# Designing a minibinder against a bacterial four helix bundle protein

Target, four helix bundle protein (Bacteria): MADFKKLLVWQKAHALALETHRVATGIRGGEYLSLRSQLIRAAMSIPANIVEGRSQESRREFARYLRIAVNSASELEYHLITARDIGVLSQADSLALLGKLIEVRKMLHGLLNYARGPSSPGEPATPPTNPPGP

Starting minibinder, the first working design: MKEAFEILENEEKVEELIEKHGAESKIELLYHLSNKYGIGQKALAPFAGAEDISEGLEEAKEYYEENKDKFSEEVKEQKEELIALAEILEKFE

Backbone model:
């Protein structure tokens, strides 16, 4: 029986969602209720779609839910940048949450490519490299 | 690979590394070592969605065997390196 709590990608996405909730509750003012709610909704959507995708029987269906999770990560990024730029989220908080989001997004993209397989476009054979300096 | 493999020869060192790096599982440790030493990062994906390192390893090996003709030599080497590291971690209880 699958236990989503054992999945590293879920654990990281869950931690991001909890941290986003903690930070979002610090946003004060009735005019910001919608932003606060959208931050939390986008953040919670990521681990929820990982759980839903994990319960699927096929790699194709798993990939579909992982794409939804990736879309939610992009939505969360937008809301974090917005909250920072209008001044209700500190630069430090926004950078910390964006860093965690980047980690989760990397895991999601890797897992999405794995679920689709190399016969799908997306598994690079030889990605471009930037050579290290001398 | 060298330092990571040498460290993993000892069960006490594996447990110490889990505590030292705040890792809660062998999969989290695998991710940490892969990132720290640049070992096979392109092969990590099956482990992110696995319940334990044995499941991740089975899936990584299956994926590799099913698709290796489609990988570059660099990608094959990276996947083989990570599989080897995961096999070492799997042996440590």
């Amino acid at each position: 029986m699958a236990d989503f709590k054992k999945l590293l990608v879920w654990q990281k996405a869950h931690a991001l969602a909890l941290e986003t909730h903690r930070v979002a509750t610090g946003i004060r003012g009735g005019e910001y209720l919608s932003l606060r709610s959208q931050l939390i909704r986008a953040a919670m959507s990521i681990p929820a779609n990982i759980v839903e995708g994990r319960s699927q029987e096929s790699r194709r269906e798993f990939a579909r839910y992982l794409r939804i999770a990736v879309n939610s990560a992009s939505e969360l990024e937008y809301h974090l940048i917005t909250a920072r730029d209008i001044g209700v989220l500190s630069q430090a908080d926004s950078l910390a949450l964006l860093g965690k989001l980047i980690e989760v997004r990397k895991m999601l993209h890797g897992l999405l490519n794995y679920a689709r397989g190399p016969s799908s476009p997306g598994e690079p054979a030889t990605p471009p490299t930037n050579p290290p300096g001398p | 690979m060298k330092e990571a493999f040498e460290i993993l020869e000892n069960e006490e060192k594996v447990e110490e590394l889990i505590e030292k790096h705040g890792a809660e599982s062998k999969i989290e440790l695998l991710y940490h070592l892969s990132n720290k030493y640049g070992i096979g990062q392109k092969a990590l994906a099956p482990f992110a969605g696995a319940e334990d390192i044995s499941e991740g390893l089975e899936e990584a090996k299956e994926y590799y065997e099913e698709n290796k003709d489609k990988f570059s030599e660099e990608v094959k080497e990276q996947k083989e390196e990570l599989i080897a590291l995961a096999e070492i971690l799997e042996k440590f209880e």

Every structure and outcome here is computed, not measured: each design is judged on a predicted model of the complex and on how favorable its interface looks there.

## Helix 4 and helix 5 near G110 and Y114

The first design carries A45L+K70A. The binder's A45, on helix 4, rests against the target's G110, and its K70, on helix 5, lies along the target's P118. The pair underperforms by a wide margin in silico, so the working design stays. The model no longer places the binder reliably, and neither new contact can be read. Leucine may be too bulky beside G110, but the two replacements are not separated.

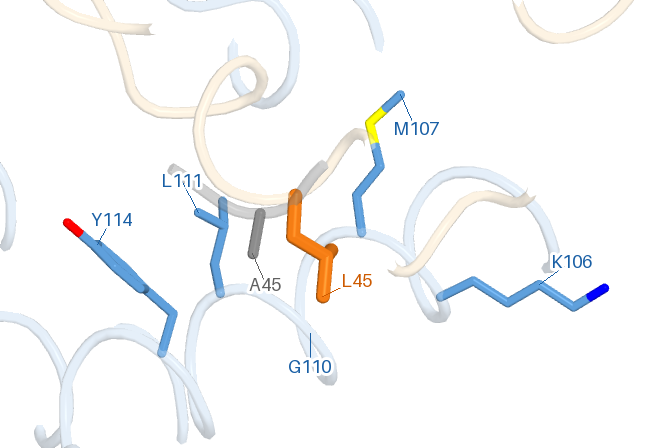
Close-up of A45L, with the old side chain gray, the new one orange, and the target's K106, M107, G110, L111 and Y114 blue. Each close-up shows one of several predicted models, with close polar atoms joined by dashes; a bond that most other predictions lack is treated as absent in the text.

Y63Q changes one residue on the binder's helix 5. Y63 lies against the target's Y114 and P118. The replacement underperforms in silico, and Y63 is kept. Q63 still meets Y114 but loses P118, probably because glutamine has no aromatic ring to set against the proline.

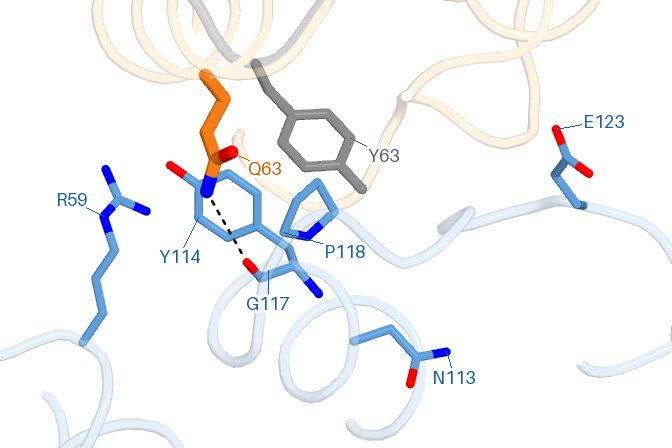
Close-up of Y63Q with the target's R59, N113, Y114, G117, P118 and E123.

## Helix 3 beside L8 and K12

E28D+E66D shortens two of the binder's acids. E28, on helix 3, touches the target's L8 and forms a salt bridge with its K12; E66, on helix 5, has no steady contact with the target. In silico the design performs on a par with the working design, which is retained. D28 keeps both the L8 contact and the salt bridge, and D66 remains without a partner. Retaining the negative charge at 28 likely matters more than its exact reach.

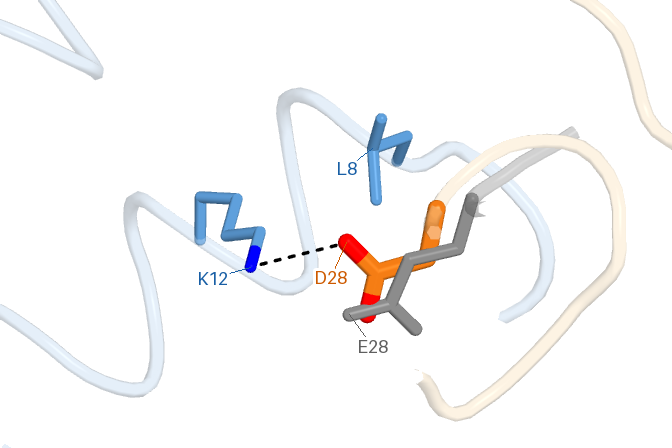
Close-up of E28D with the target's L8 and K12.

## From P46 to the end of helix 5

P46D alters the binder's helix 4 where P46 sits against the target's Y114. This single replacement underperforms by a wide margin in silico and is dropped. The predicted pose becomes unreliable, so D46 has no contacts to interpret. A charged aspartate is probably a poor substitute for a nonpolar proline against an aromatic ring.

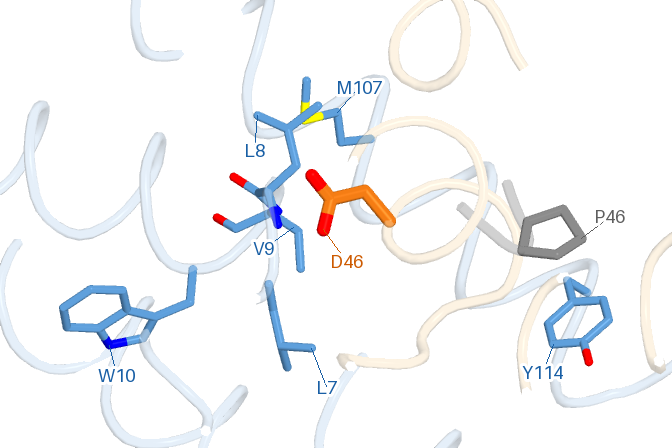
Close-up of P46D, the variant laid onto the earlier design's pose, with the target's L7, L8, V9, W10, M107 and Y114.

E59Q+E62A+F71Y touches the binder's helix 5 and the loop after it. E59 makes marginal contact with the target's Y114, E62 has no steady contact, and F71 rests on P118. The outcome is a near tie in silico, and the working design remains in place. Q59 keeps its marginal contact and A62 still has none, while both Y71 and the unchanged K70 lose P118. The contacts alone do not explain why those losses cost so little.

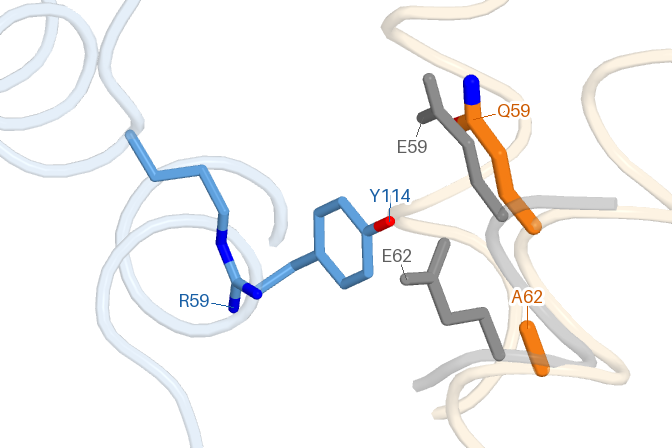
Close-up of E59Q and E62A with the target's R59 and Y114.

F71M tests the same loop position by itself, again starting from F71 against the target's P118. It underperforms in silico, so phenylalanine stays. No trustworthy placement emerges for M71. Methionine is nonpolar but not aromatic, which may make it a weaker partner for proline.

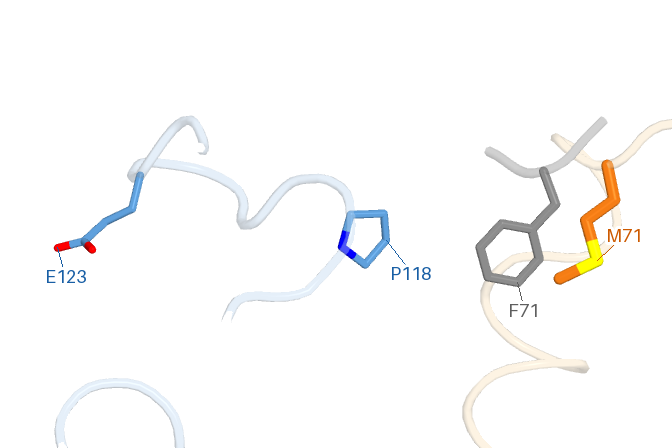
Close-up of F71M with the target's P118 and E123.

## The helix 4 face over F62 and L111

K42G+G49I changes two positions on the binder's helix 4. K42 has no steady contact with the target; G49 has no side chain to offer, but its backbone hydrogen-bonds to the target's R54. The pair outperforms the working design by a wide margin in silico and replaces it. I49 keeps the backbone bond and adds contacts with the target's F62 and L111, while A45 shifts from G110 to L111. G42 still touches nothing. New nonpolar surface at 49 is the likelier source of the gain, although K42G is never tested apart from it.

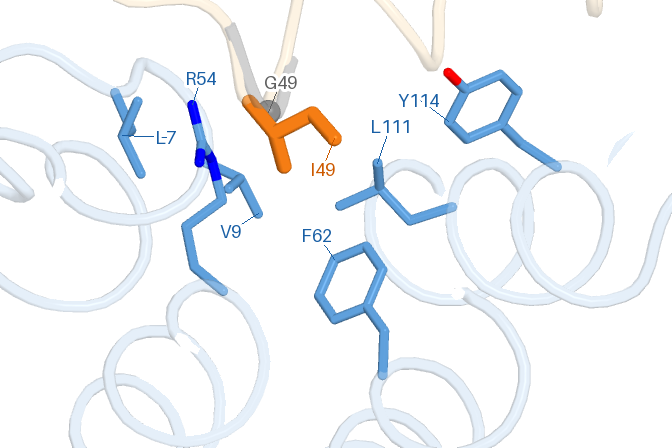
Close-up of G49I with the target's L7, V9, R54, F62, L111 and Y114.

## Helix 5, its following loop and P118

S72P changes a binder loop residue that has no steady contact with the target. Despite that, it underperforms in silico, and S72 is kept. P72 makes no contact either, and the only listed change is that the binder's Q41 now meets the target's K106. The contacts do not explain the loss.

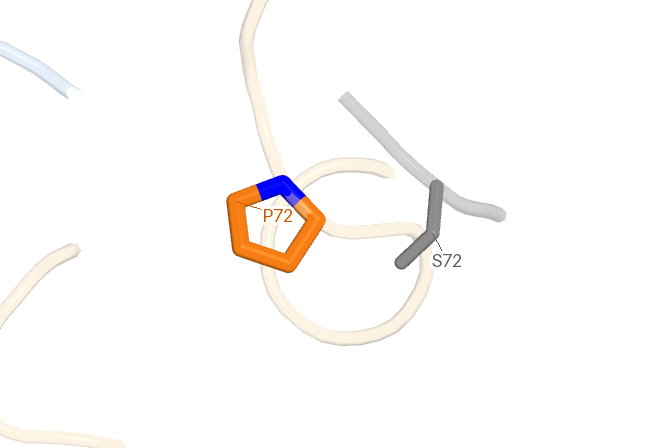
Close-up of S72P, the old binder laid onto the new pose, with no target residue close enough to be drawn.

A50S+E66T+K70R spans a loop and helix 5 of the binder. A50 skims the target's K6 and L7, E66 now forms a salt bridge with R59, and K70 lies along P118. The design underperforms by a wide margin in silico and is not carried forward. S50 behaves as A50 did and R70 holds P118, but T66 loses its target contact, and A48 lets go of L111. E59 picks up a salt bridge to R59, and Q41 reaches K106. Neutral threonine cannot replace the charge pairing at 66, which may contribute to the drop.

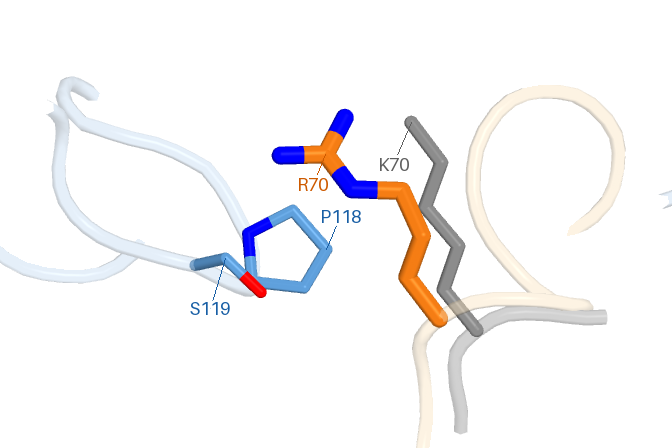
Close-up of K70R, the old binder laid onto the new pose, with the target's P118 and S119.

## Helix 3 and the charged edge around R54

Y31Q+P46L+V75L draws on three parts of the binder. Y31, on helix 3, rests on the target's L8 and M107; P46, on helix 4, meets Y114; V75, on helix 6, has no steady contact. Together they underperform by a wide margin in silico, leaving the working design unchanged. None of the new residues is placed dependably. Polar glutamine is a doubtful match for L8 and M107, but the loss cannot be assigned to one replacement.

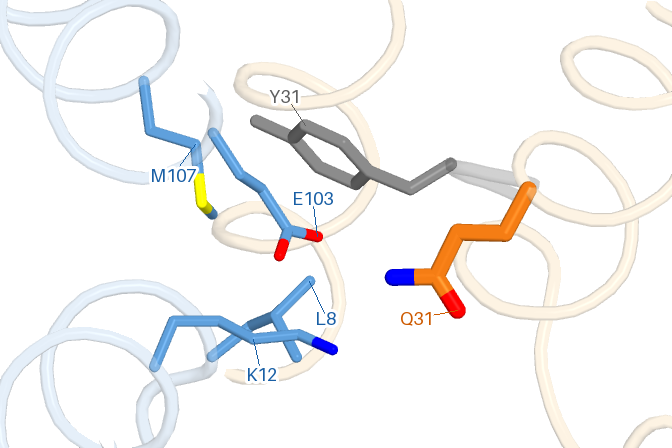
Close-up of Y31Q, the variant laid onto the earlier design's pose, with the target's L8, K12, E103 and M107.

N35Q+E51R+E55D moves along the same side of the binder. N35, on helix 3, only grazes the target's K106. E51, in a loop, touches A2 and K6, and its side chain hydrogen-bonds to the backbone of D3. E55, on helix 5, forms a salt bridge with R54. This design underperforms by a wide margin in silico, and the originals remain. The new contacts are unreadable because the pose is uncertain. Arginine at 51 would bring positive charge toward K6, a plausible but unisolated cause.

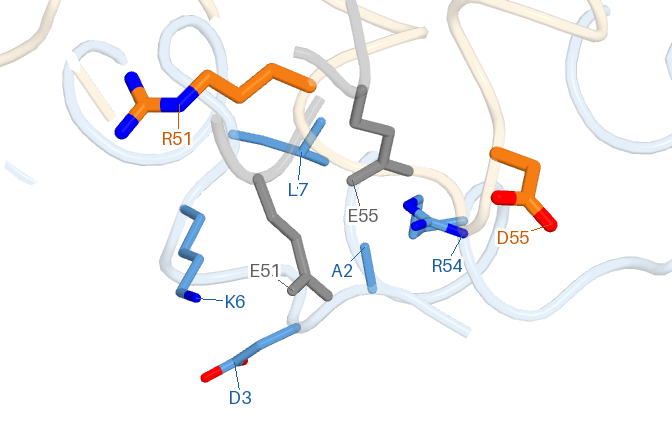
Close-up of E51R and E55D with the target's A2, D3, K6, L7 and R54.

A48S+E59L pairs helix 4 with helix 5. The backbone of the binder's A48 hydrogen-bonds with the backbones of the target's L8 and V9, and its side chain touches L111; E59 hydrogen-bonds to Y114. In silico the result is level with the working design, which stays. S48 keeps the backbone bonds but loses L111, and L59 retains only slight contact with Y114. New contacts from A45 to G110, I49 to Y114 and E51 to D3 may offset those losses.

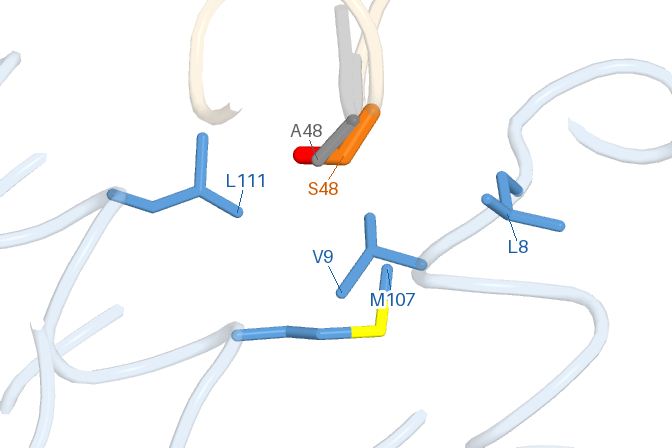
Close-up of A48S with the target's L8, V9, M107 and L111.

Y31L+E59R+K70P starts from a tyrosine on the target's L8 and M107, a glutamate hydrogen-bonded to Y114, and a lysine against P118. It underperforms by a wide margin in silico and is set aside. L31 keeps both its partners, and R59 keeps Y114 but sits near the target's R54. P70 loses P118, as do Y63 and F71; A48 loses L111, while A45 gains G110. Like charges at 59 and R54 may contribute, though the trio hides each share.

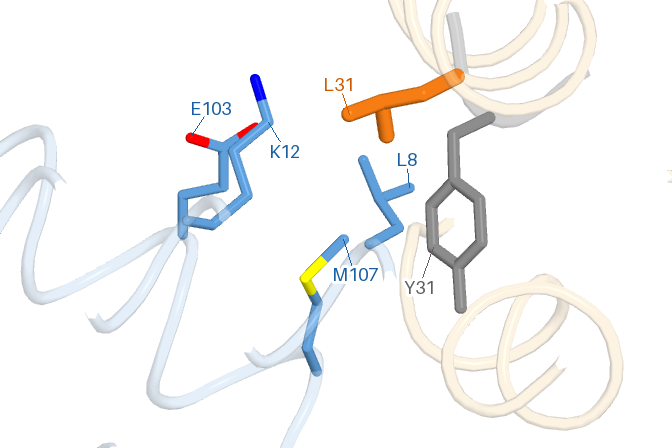
Close-up of Y31L with the target's L8, K12, E103 and M107.

Y31V+N35E+Y63M again involves the binder's helices 3 and 5. Y31 covers the target's L8 and M107, N35 grazes K106, and Y63 meets Y114, G117 and P118. The design underperforms by a wide margin in silico, so all three originals stay. V31 keeps only L8, M63 keeps only Y114, and E35 has no steady contact. A48 also loses L111 and K70 loses P118, although E59 now rests on Y114. Replacing two broad aromatic side chains with smaller or more flexible ones probably leaves less surface covered.

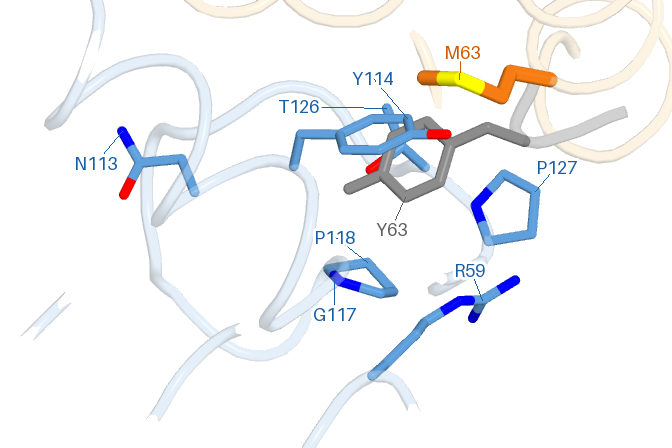
Close-up of Y63M with the target's R59, N113, Y114, G117, P118, T126 and P127.

Y63R+F71H alters two aromatic residues near the target's P118: Y63 also touches Y114 and G117, while F71 touches P118 alone. The pair underperforms by a wide margin in silico and is rejected. R63 keeps only Y114, H71 has no steady contact, and K70 loses P118 as well. The binder's E74 and V75 move onto P118 without rescuing the prediction. Charged arginine is probably a weaker cover for this proline than tyrosine.

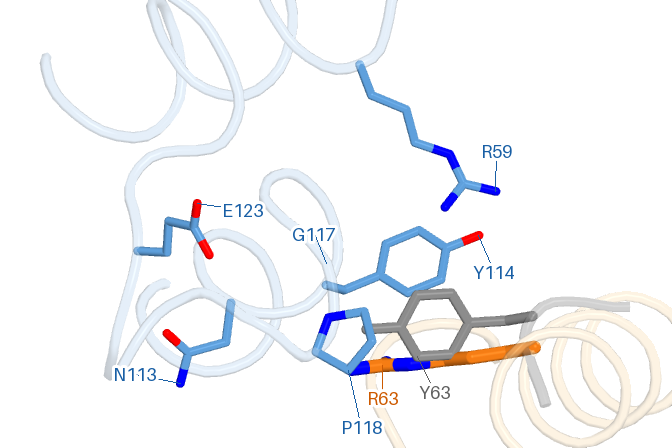
Close-up of Y63R with the target's R59, N113, Y114, G117, P118 and E123.

## Position 48 and its neighbors on helix 4

A48L revisits helix 4 with a single replacement. A48 contributes backbone hydrogen bonds with the target's L8 and V9 and a small contact with L111. The new design outperforms the working design in silico and takes its place. L48 preserves the backbone bonds and touches both M107 and L111. Y31 also gains a hydrogen bond and contact with E103, and E51 reaches D3. Leucine's larger nonpolar side chain likely fills this region better than alanine.

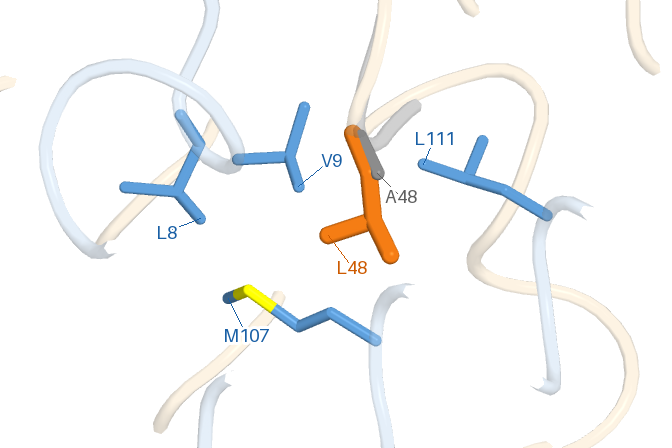
Close-up of A48L with the target's L8, V9, M107 and L111.

A45M+E59K+F71M begins with A45 on the target's L111 and Y114, E59 barely in reach of Y114, and F71 on P118. It underperforms in silico, and the working design holds. M45 keeps its contacts and adds G110; L48 gains L8, and I49 gains Y114. However, K59 lies near the target's R54, M71 has only a faint contact with P121, and K70 loses P118. The extra nonpolar contacts may not compensate for like charge at 59 and weaker cover of P118.

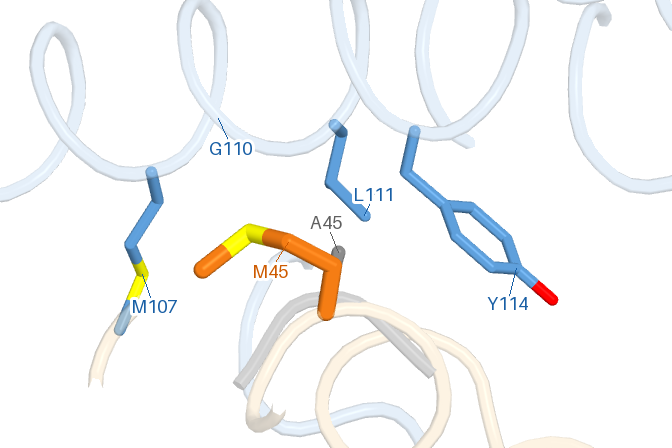
Close-up of A45M with the target's M107, G110, L111 and Y114.

## Helix 5 between R59 and P118

I18K+K26L+N67Y combines two binder positions without steady target contacts, I18 on helix 2 and K26 on helix 3, with N67 on helix 5, which lies against P118. The trio outperforms the working design in silico and is carried forward. K18 and L26 still make no steady contact; Y67 keeps P118 and adds a hydrogen bond to the target's R59. Tyrosine can offer both an aromatic face and a polar group, a likely advantage here, but the other two replacements may also contribute.

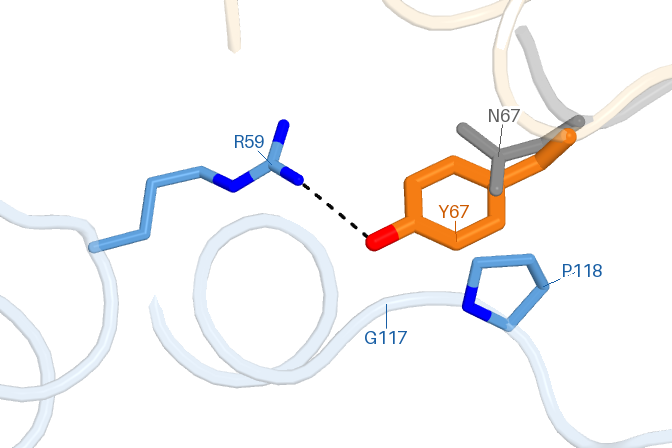
Close-up of N67Y with the target's R59, G117 and P118.

Y31K+K70Q+F71Q replaces a tyrosine that touches the target's L8, E103 and M107 and hydrogen-bonds to E103, plus two residues resting on P118. It underperforms by a wide margin in silico, and the working design stands. No new contact can be read with confidence. Lysine could suit acidic E103, but it lacks the aromatic surface that tyrosine offers L8 and M107, one possible reason among three changes.

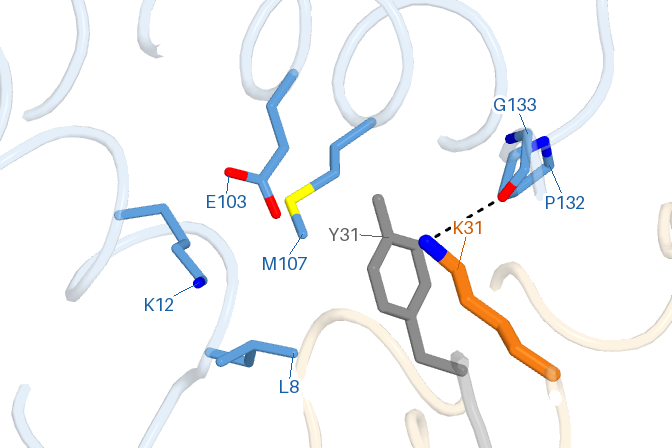
Close-up of Y31K with the target's L8, K12, E103, M107, P132 and G133.

## What this target wants from a binder

The best design overall carries K42G+G49I, A48L and I18K+K26L+N67Y, and it outperforms the starting design by a wide margin in silico.

Best design: MKEAFEILENEEKVEELKEKHGAESLIELLYHLSNKYGIGQGALAPFLIAEDISEGLEEAKEYYEEYKDKFSEEVKEQKEELIALAEILEKFE

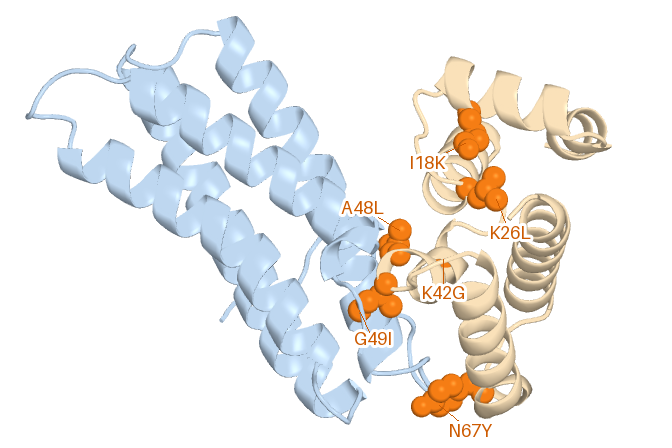
The whole final complex, with the target pale blue, the binder pale orange, and the side chains that differ from the start shown as orange spheres.

The predictions favor a nonpolar helix 4. Leucine at 48 has the clearest support, because it was tested alone; isoleucine at 49 looks valuable, with K42G as an unresolved companion. Keep alanine at 45, since larger residues appear only in losing combinations, and proline at 46, where aspartate alone is costly.

On helix 3, tyrosine at 31 spans the target's L8, M107 and E103. Glutamine, leucine, valine and lysine all fare badly there, though always in company. An acid at 28 suits K12, and aspartate seems tolerated.

Around P118, keep tyrosine at 63 and an aromatic residue at 71: glutamine at 63 and methionine at 71 each lose ground alone, while tyrosine at 71 holds level in company. Tyrosine at 67 looks promising, and lysine at 70 is the safe choice, its substitutes being untested alone.

Finally, acids at 51, 55 and 66 match the target's basic K6, R54 and R59. Avoid positive charge at 51 and 59, a caution drawn only from combined changes. Leave S72 alone too, even though its contacts do not say why.